# Mutations in a minibinder against a Pseudomonas helix-turn-helix protein

The target is an HTH cro/C1-type domain-containing protein from Pseudomonas, possibly represented here by a single domain.

Target sequence: MDTLRTFVGAKIKALRKLSGMSQAALAEKIGCDAPLVGCYERGIYLPGVEQLIKISLAFDVAPGELLPGGQDVLRTRLISLRQAIADKAIEVDSPESLEEILAFMNKFTTCNKSGEKI

The starting design is a helical minibinder of 74 residues: SQAEVREEIREIREFYRALFELLDRKEQEAKEAAREQGKDSPEAFALIDQIFDAMREQPRATFEALLAEAEAQL

A model of the two together, with the target as the first chain:
Amino acid sequence: MDTLRTFVGAKIKALRKLSGMSQAALAEKIGCDAPLVGCYERGIYLPGVEQLIKISLAFDVAPGELLPGGQDVLRTRLISLRQAIADKAIEVDSPESLEEILAFMNKFTTCNKSGEKI
Amino acid sequence: SQAEVREEIREIREFYRALFELLDRKEQEAKEAAREQGKDSPEAFALIDQIFDAMREQPRATFEALLAEAEAQL
Repeated sequence: MDTLRTFVGAKIKALRKLSGMSQAALAEKIGCDAPLVGCYERGIYLPGVEQLIKISLAFDVAPGELLPGGQDVLRTRLISLRQAIADKAIEVDSPESLEEILAFMNKFTTCNKSGEKI
Repeated sequence: SQAEVREEIREIREFYRALFELLDRKEQEAKEAAREQGKDSPEAFALIDQIFDAMREQPRATFEALLAEAEAQL
């Protein structure tokens, strides 16, 4: 289970390495010392909001890229709910009942486009 | 442990509270700058509101999702 600070720390480390930047170079860009960057990356401290913004600017990314996306949490919930639905469907032993369930589920699959934007 | 989950919930709430307070402050600064330049029409302020409302959308969704995930573990 990832905490907010662990997730943010892993993202900082990944982006720093992709940028070819040392911890000291990042620290200089965001106005702190290199040991503090190390603490962020290990999930020891969570950067404050203003520091997170400076970090995102140093990597030329939106601040939201350093935070867990709502899509990852929702995807985990969807997987769990889909499994529970499948488990309940096994308990239904009549073709007519399964057909009614499928017809009901079609209301939620919608004919409209339902893509998600990142 | 539940104590660790409660601390995580507190950290999530505190971080996102600070984020939304910062966005509110930045919105006020934009309105003050527009006022100082004589560009303070109701349409200009409505545009500033719309920009900052858009900036709040993903952080609000992420906050709610993180909080729901952590609370499910209590």

The site is largely nonpolar and includes the target's N-terminus, the region around L46 and V49, and the stretch from L67 to V73. Binder helix 1 lies against the first two regions, while helix 2 meets the third and target M1.

All structures and binding outcomes here are computational predictions, not measurements. Each variant is compared with its parent, the best design up to that point, and every mutation is in the binder.

## E to D at position 8, L to A at position 19

Both mutations shorten helix 1 side chains: E8 rests on target T3, and L19 on target V49. Together they loosen the predicted hold relative to the parent. No reliable bound structure emerges. Shorter side chains may fall short of the target, but the two effects cannot be separated.

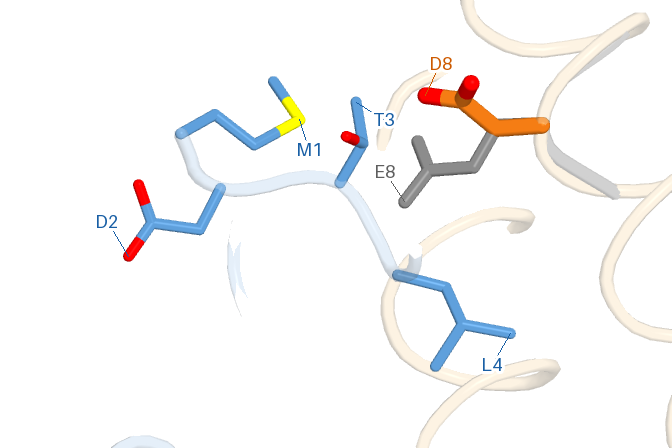
E to D at position 8 near target M1, T3 and L4, overlaid on the parent's pose, with the old side chain gray, the new one orange and target residues blue. Here and below, any dashes link polar atoms that lie close in one sampled model; the text goes by what most predictions agree on, which may be fewer bonds.

## E to S at position 11

In helix 1, E11 forms a salt bridge with target R5 and touches L46. With serine there, the variant is predicted to bind more weakly than the parent. Its placement is uncertain, plausibly because serine has neither the charge to pair with arginine nor the length to reach L46.

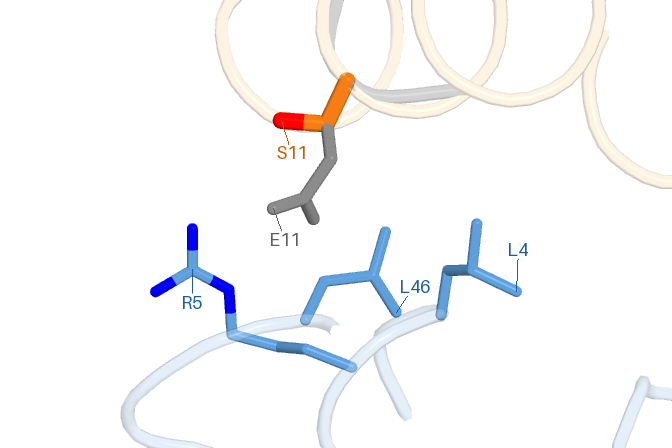
E to S at position 11 near target L4, R5 and L46, overlaid on the parent's pose.

## L to V at position 19

This mutation alone alters L19, which sits against target V49. The predicted grip loosens, and the model settles on no dependable arrangement. Valine is still nonpolar, but it is shorter and branches close to the backbone, which may cost both reach and helix stability.

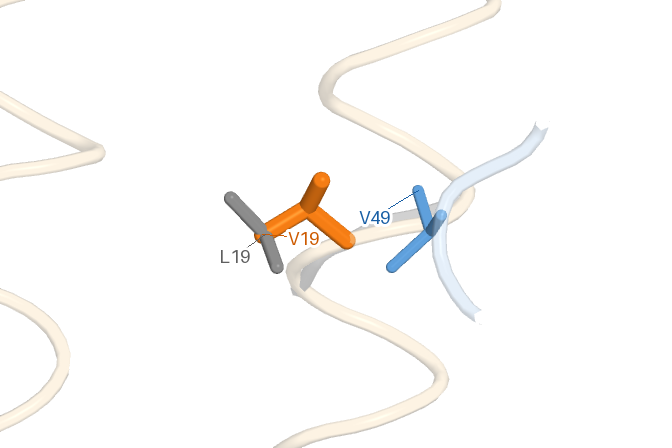
L to V at position 19 beside target V49, overlaid on the parent's pose.

## A to I at position 18, L to I at position 19

These neighbors in helix 1 both face target V49, which A18 only grazes and L19 contacts directly. The double isoleucine variant performs worse than the parent in the prediction. It has no well-defined binding mode. Adjacent beta-branched residues may fit this helix poorly, though neither is tested alone.

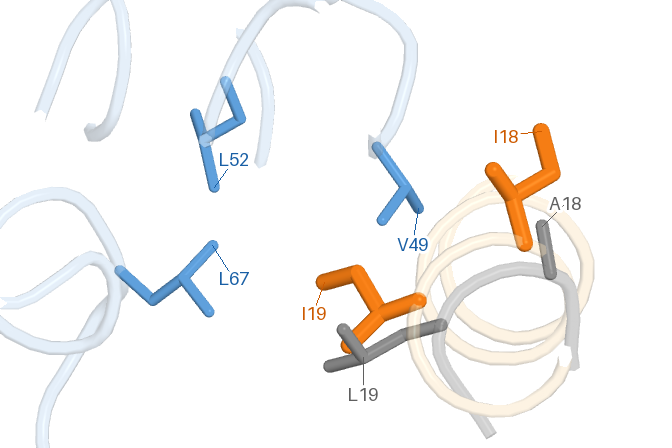
A to I at position 18 and L to I at position 19 near target V49, L52 and L67, overlaid on the parent's pose.

## Q to F at position 73

Q73, at the end of helix 2, lies against target M1. For phenylalanine, the predicted call is far better, and this variant becomes the parent. F73 keeps the M1 contact, while binder V5 and E8 also reach M1 and binder I12 meets target L4. An aromatic ring suits methionine's nonpolar side chain and may help seat the target's N-terminus against both helices.

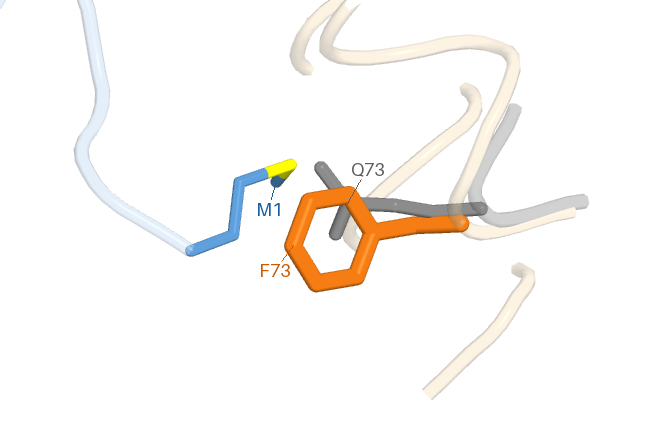
Q to F at position 73 beside target M1, with the old binder overlaid on the new pose.

## F to W at position 15

F15 in helix 1 sits among target L4, L46, V49 and L67. Enlarging it to tryptophan leaves the modelled hold far looser than the parent's. W15 keeps those partners, adds G48 and L52, and hydrogen bonds to the P47 backbone. However, the binder shifts and its I12 loses target L4. The larger ring may be accommodated at a cost elsewhere, although the contacts hardly explain so large a drop.

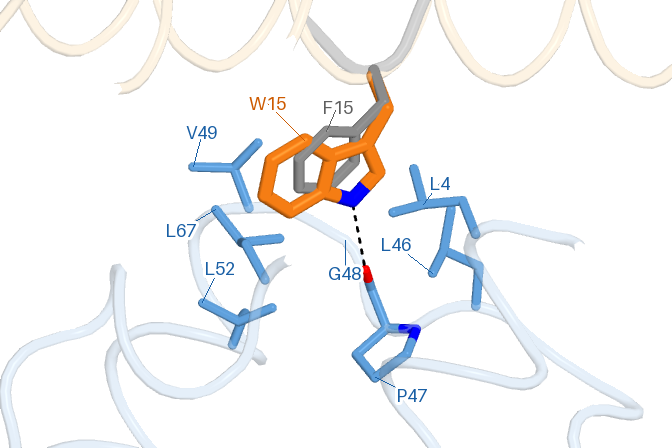
F to W at position 15 among target L4, L46, P47, V49, L52 and L67, with the old binder overlaid on the new pose.

## P to V at position 59, T to S at position 62

In helix 2, P59 has no steady target partner, while T62 touches target P68 and hydrogen bonds to its backbone. The variant is predicted to bind more tightly, and both mutations carry forward.

V59 and S62 both contact target L67, and serine preserves the hydrogen bond. The binder repositions, bringing its Y16, L19 and L22 against target L67, L52 and E50, respectively. Binder V5 loses target M1, and E8 loses T3 and a backbone hydrogen bond to L4. Removing proline may relax the helix while adding nonpolar surface, but the gain belongs to the pair.

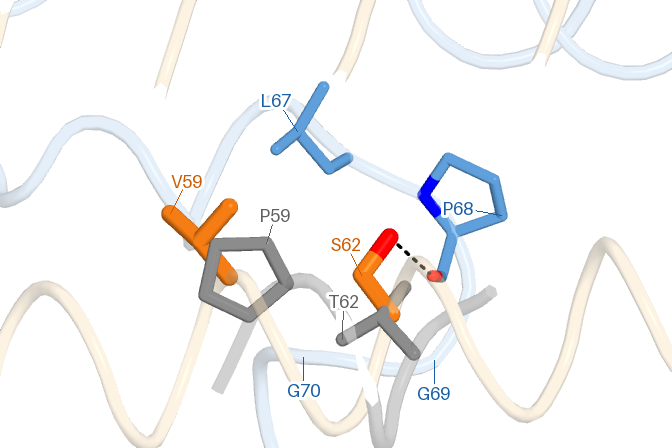
P to V at position 59 and T to S at position 62 beside target L67, P68, G69 and G70.

## E to V at position 8, A to M at position 18, L to M at position 19

Binder E8 now touches target M1 and hydrogen bonds to its backbone. A18 meets target V49, and L19 meets V49 and L52. With all three replaced, the predicted grip loosens sharply. No credible complex results. Valine cannot make the side-chain hydrogen bond, and two long methionines may crowd V49.

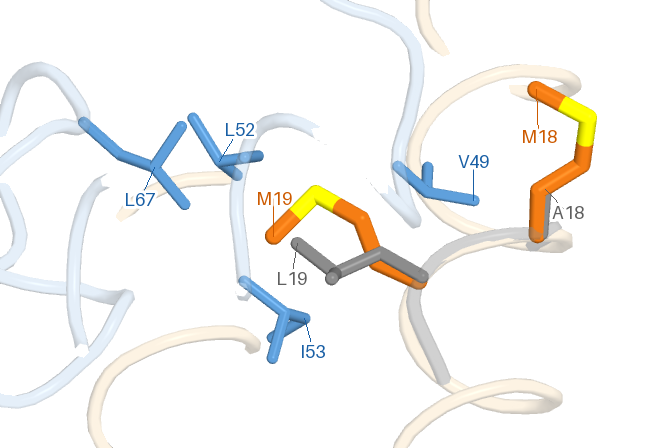
A to M at position 18 and L to M at position 19 near target V49, L52, I53 and L67, overlaid on the parent's pose.

## A to V at position 18, L to I at position 22, S to P at position 62

In helix 1, A18 touches target V49, and L22 covers V49, E50 and I53. In helix 2, S62 contacts target L67 and bonds to the P68 backbone. This variant performs far worse than the parent in the model, and its position on the target is unresolved. Proline removes the hydroxyl and may distort helix 2, but the two beta-branched residues could also contribute.

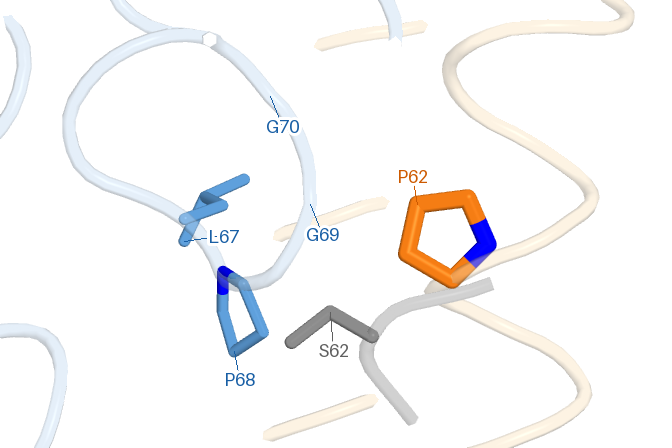
S to P at position 62 beside target L67, P68, G69 and G70.

## F to W at position 15, M to D at position 55, A to Q at position 65

In this parent, F15 contacts target L4, L46 and V49. On helix 2, M55 touches target P63, and A65 has no steady partner. The predicted call is better, and all three mutations are retained.

W15 additionally reaches target L52 and L67 and hydrogen bonds to the P47 backbone, while binder Y16 moves from L67 to L4. D55 only brushes target A62 and P63, as Q65 does P68, G69 and D72. Tryptophan was unfavorable earlier, so the intervening changes at positions 59 and 62, or its two companions here, may let it fit. This variant cannot apportion the credit.

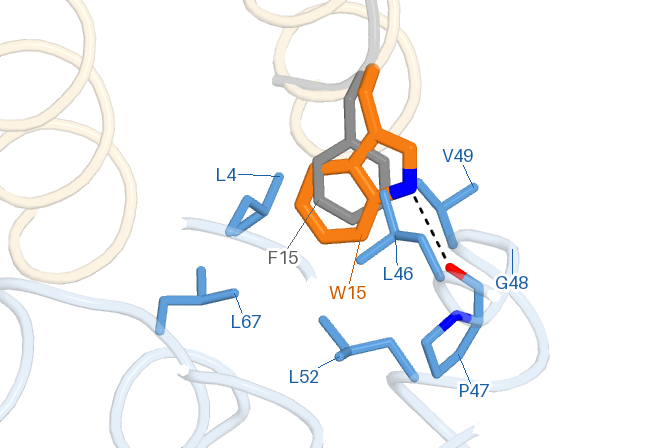
F to W at position 15 among target L4, L46, P47, V49, L52 and L67.

## Q to M at position 58

Q58 in helix 2 lies on target G64 and V73, with hydrogen bonds to E65 and the G70 backbone. Methionine leaves the predicted hold about as it was, and the parent stays. M58 gives up the hydrogen bonds but touches target A62, G64, V73 and L74. Binder Y16 also gains target L67, and binder A54 gains R77. Added packing appears to offset the lost polar bonds.

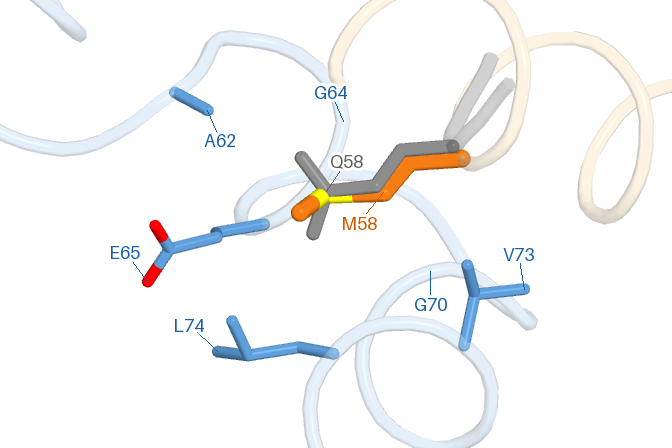
Q to M at position 58 among target A62, G64, E65, G70, V73 and L74.

## Y to F at position 16, F to L at position 45, Q to M at position 58

Binder Y16 touches target L4, F45 has no steady target contact, and Q58 bonds to target E65 and G70. Variant and parent are predicted to bind about equally, so nothing carries forward. F16 contacts target L67 instead, L45 stays off the interface, and M58 meets A62, G64, G70, V73 and L74. The tyrosine hydroxyl seems dispensable in this combination.

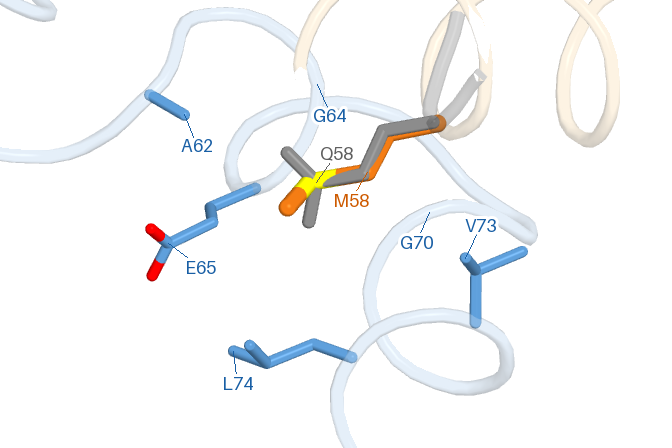
Q to M at position 58, in the triple variant, among target A62, G64, E65, G70, V73 and L74.

## Q to H at position 58

Histidine replaces the glutamine that spans target G64, E65, G70 and V73. The modelled grip loosens greatly. H58 retains only G64. Its shorter, rigid side chain apparently supplies neither glutamine's hydrogen bonds nor methionine's compensating packing.

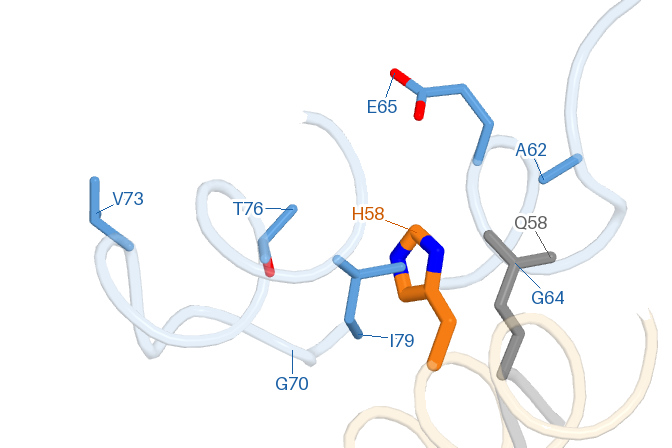
Q to H at position 58 near target A62, G64, E65, G70 and V73.

## W to F at position 15

This mutation reverts W15, which touches target L4, L46, V49, L52 and L67 and bonds to the P47 backbone. The variant performs worse than the parent in the prediction. F15 loses L52, L67 and the hydrogen bond, and binder Y16 leaves target L4. This isolates a benefit of tryptophan in the present background, probably from its larger ring and indole NH.

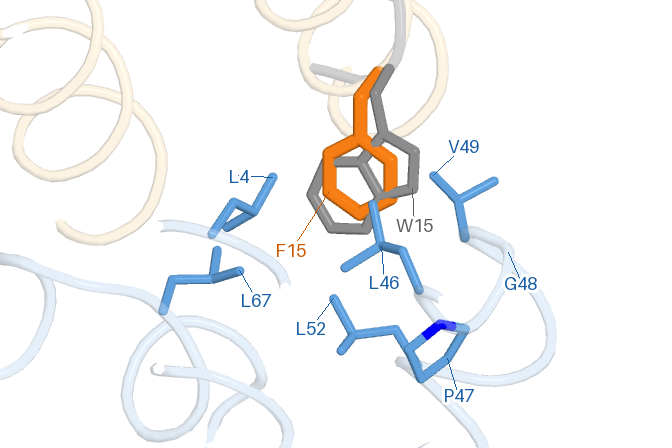
W to F at position 15 among target L4, L46, P47, V49, L52 and L67.

## D to A at position 55, L to V at position 66

In helix 2, D55 skims target A62 and P63, and L66 rests on target T3 and L4. The predicted call for the pair is worse. A55 has no steady contact, and V66 touches target P68 instead. Binder I12 gains target M1, but Q58 loses V73. Valine may be too short to reach T3 and L4, though position 55 could share the cost.

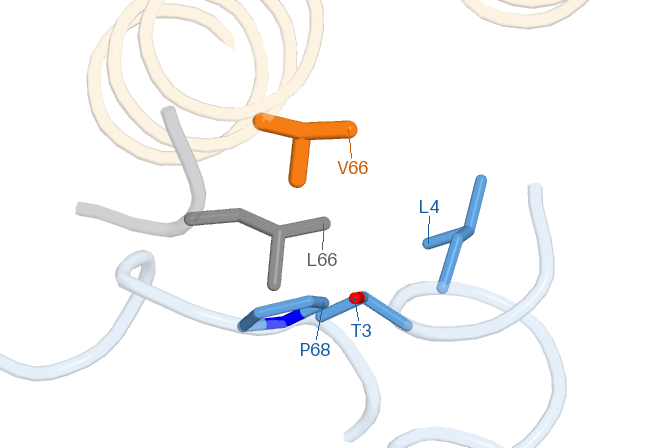
L to V at position 66 near target T3, L4 and P68.

## E to Y at position 57, L to G at position 66

On the same helix, E57 touches target V73, and L66 covers T3 and L4. These mutations leave the computed hold looser than the parent's. Y57 keeps V73, whereas G66 makes no steady contact. Losing leucine's bulk and helix-forming tendency is a likely cause, although the tyrosine is not tested separately.

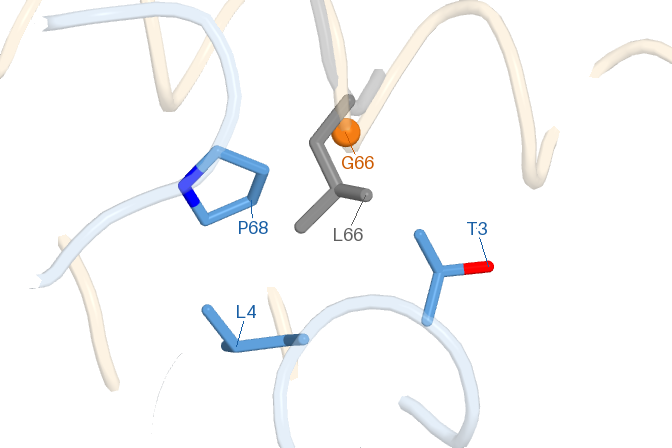
L to G at position 66 near target T3, L4 and P68.

## E to M at position 8, L to F at position 22, Q to F at position 58

Binder E8 bonds to the target M1 backbone, L22 covers target V49, E50 and I53, and Q58 bonds to E65 and G70. The variant is predicted to bind far more weakly than the parent. It yields no trustworthy docked structure. Lost hydrogen bonds and two bulky rings are all possible causes.

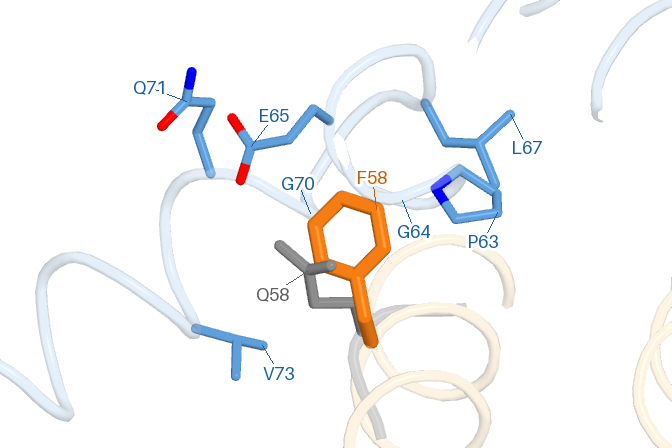
Q to F at position 58 near target G64, E65, G70 and V73, overlaid on the parent's pose.

## W to D at position 15, Y to A at position 16, S to D at position 62

Binder W15 fills the nonpolar patch around target L46 and V49, Y16 touches L4, and S62 meets L67 and P68. The predicted grip loosens severely, and the model cannot place the binder with confidence. Removing two aromatic rings and putting carboxylates against nonpolar surface probably undermines the center of the interface.

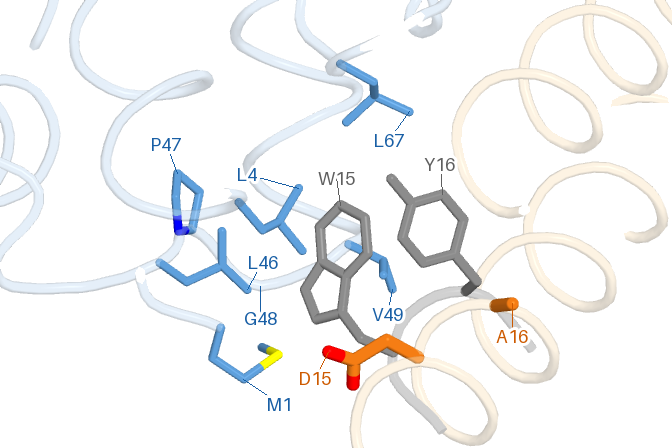
W to D at position 15 and Y to A at position 16 near target L4, L46, V49 and L67, overlaid on the parent's pose.

## L to H at position 66

Histidine replaces the leucine lying on target T3 and L4. The variant performs far worse than the parent in the model. H66 touches target M1 and L4 but loses T3, and binder Y16 loses L4. A polar ring likely suits this spot poorly, consistent with the setbacks in variants carrying valine or glycine here.

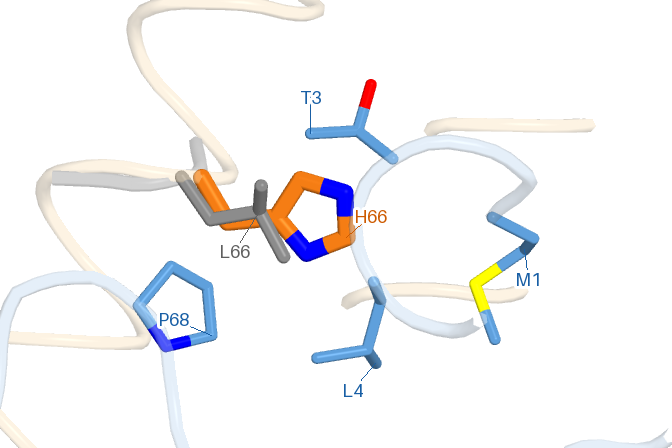
L to H at position 66 near target M1, T3, L4 and P68.

## The final design and what the target favors

The best design combines F to W at position 15, M to D at 55, P to V at 59, T to S at 62, A to Q at 65 and Q to F at 73. Its interface is confidently modelled, and it is predicted to bind far better than the start.

Final sequence: SQAEVREEIREIREWYRALFELLDRKEQEAKEAAREQGKDSPEAFALIDQIFDADREQVRASFEQLLAEAEAFL

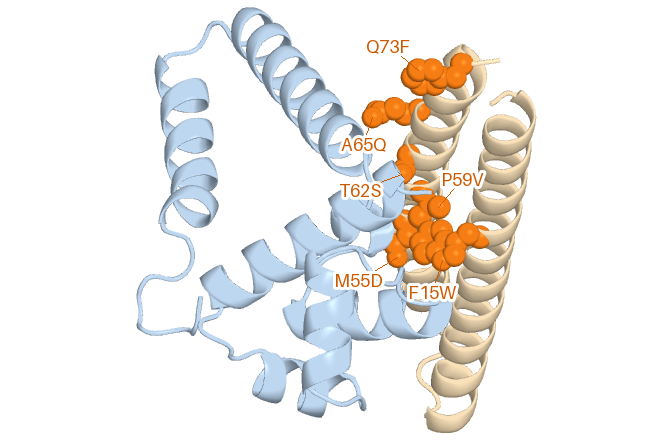
The final complex, with the target pale blue, the binder pale orange and side chains that differ from the start as orange spheres.

The predictions favor a nonpolar center on target L4, L46, V49, L52 and L67. Tryptophan at binder position 15 covers it and bonds to the P47 backbone, but helps only in the later background. Nearby, they favor an aromatic residue at 16, alanine at 18 and leucines at 19 and 22, although the evidence for 16, 18 and 22 comes from combined mutations.

On helix 2, the favored residues are V59 with S62 against target L67 and P68, and leucine at 66 against T3 and L4. Position 58 accepts a long, flexible side chain, either glutamine for hydrogen bonds or methionine for packing. Phenylalanine at 73 gives a large predicted gain, although its M1 contact is not evident in the final model. At the edges, binder E8 and E11 meet target M1, and binder R25 pairs with target E50.

The predictions argue against serine at 11, valine at 19 and histidine at 58 or 66. From combined mutations, they also caution against shrinking L66, putting proline at 62 and burying acidic side chains in the nonpolar center.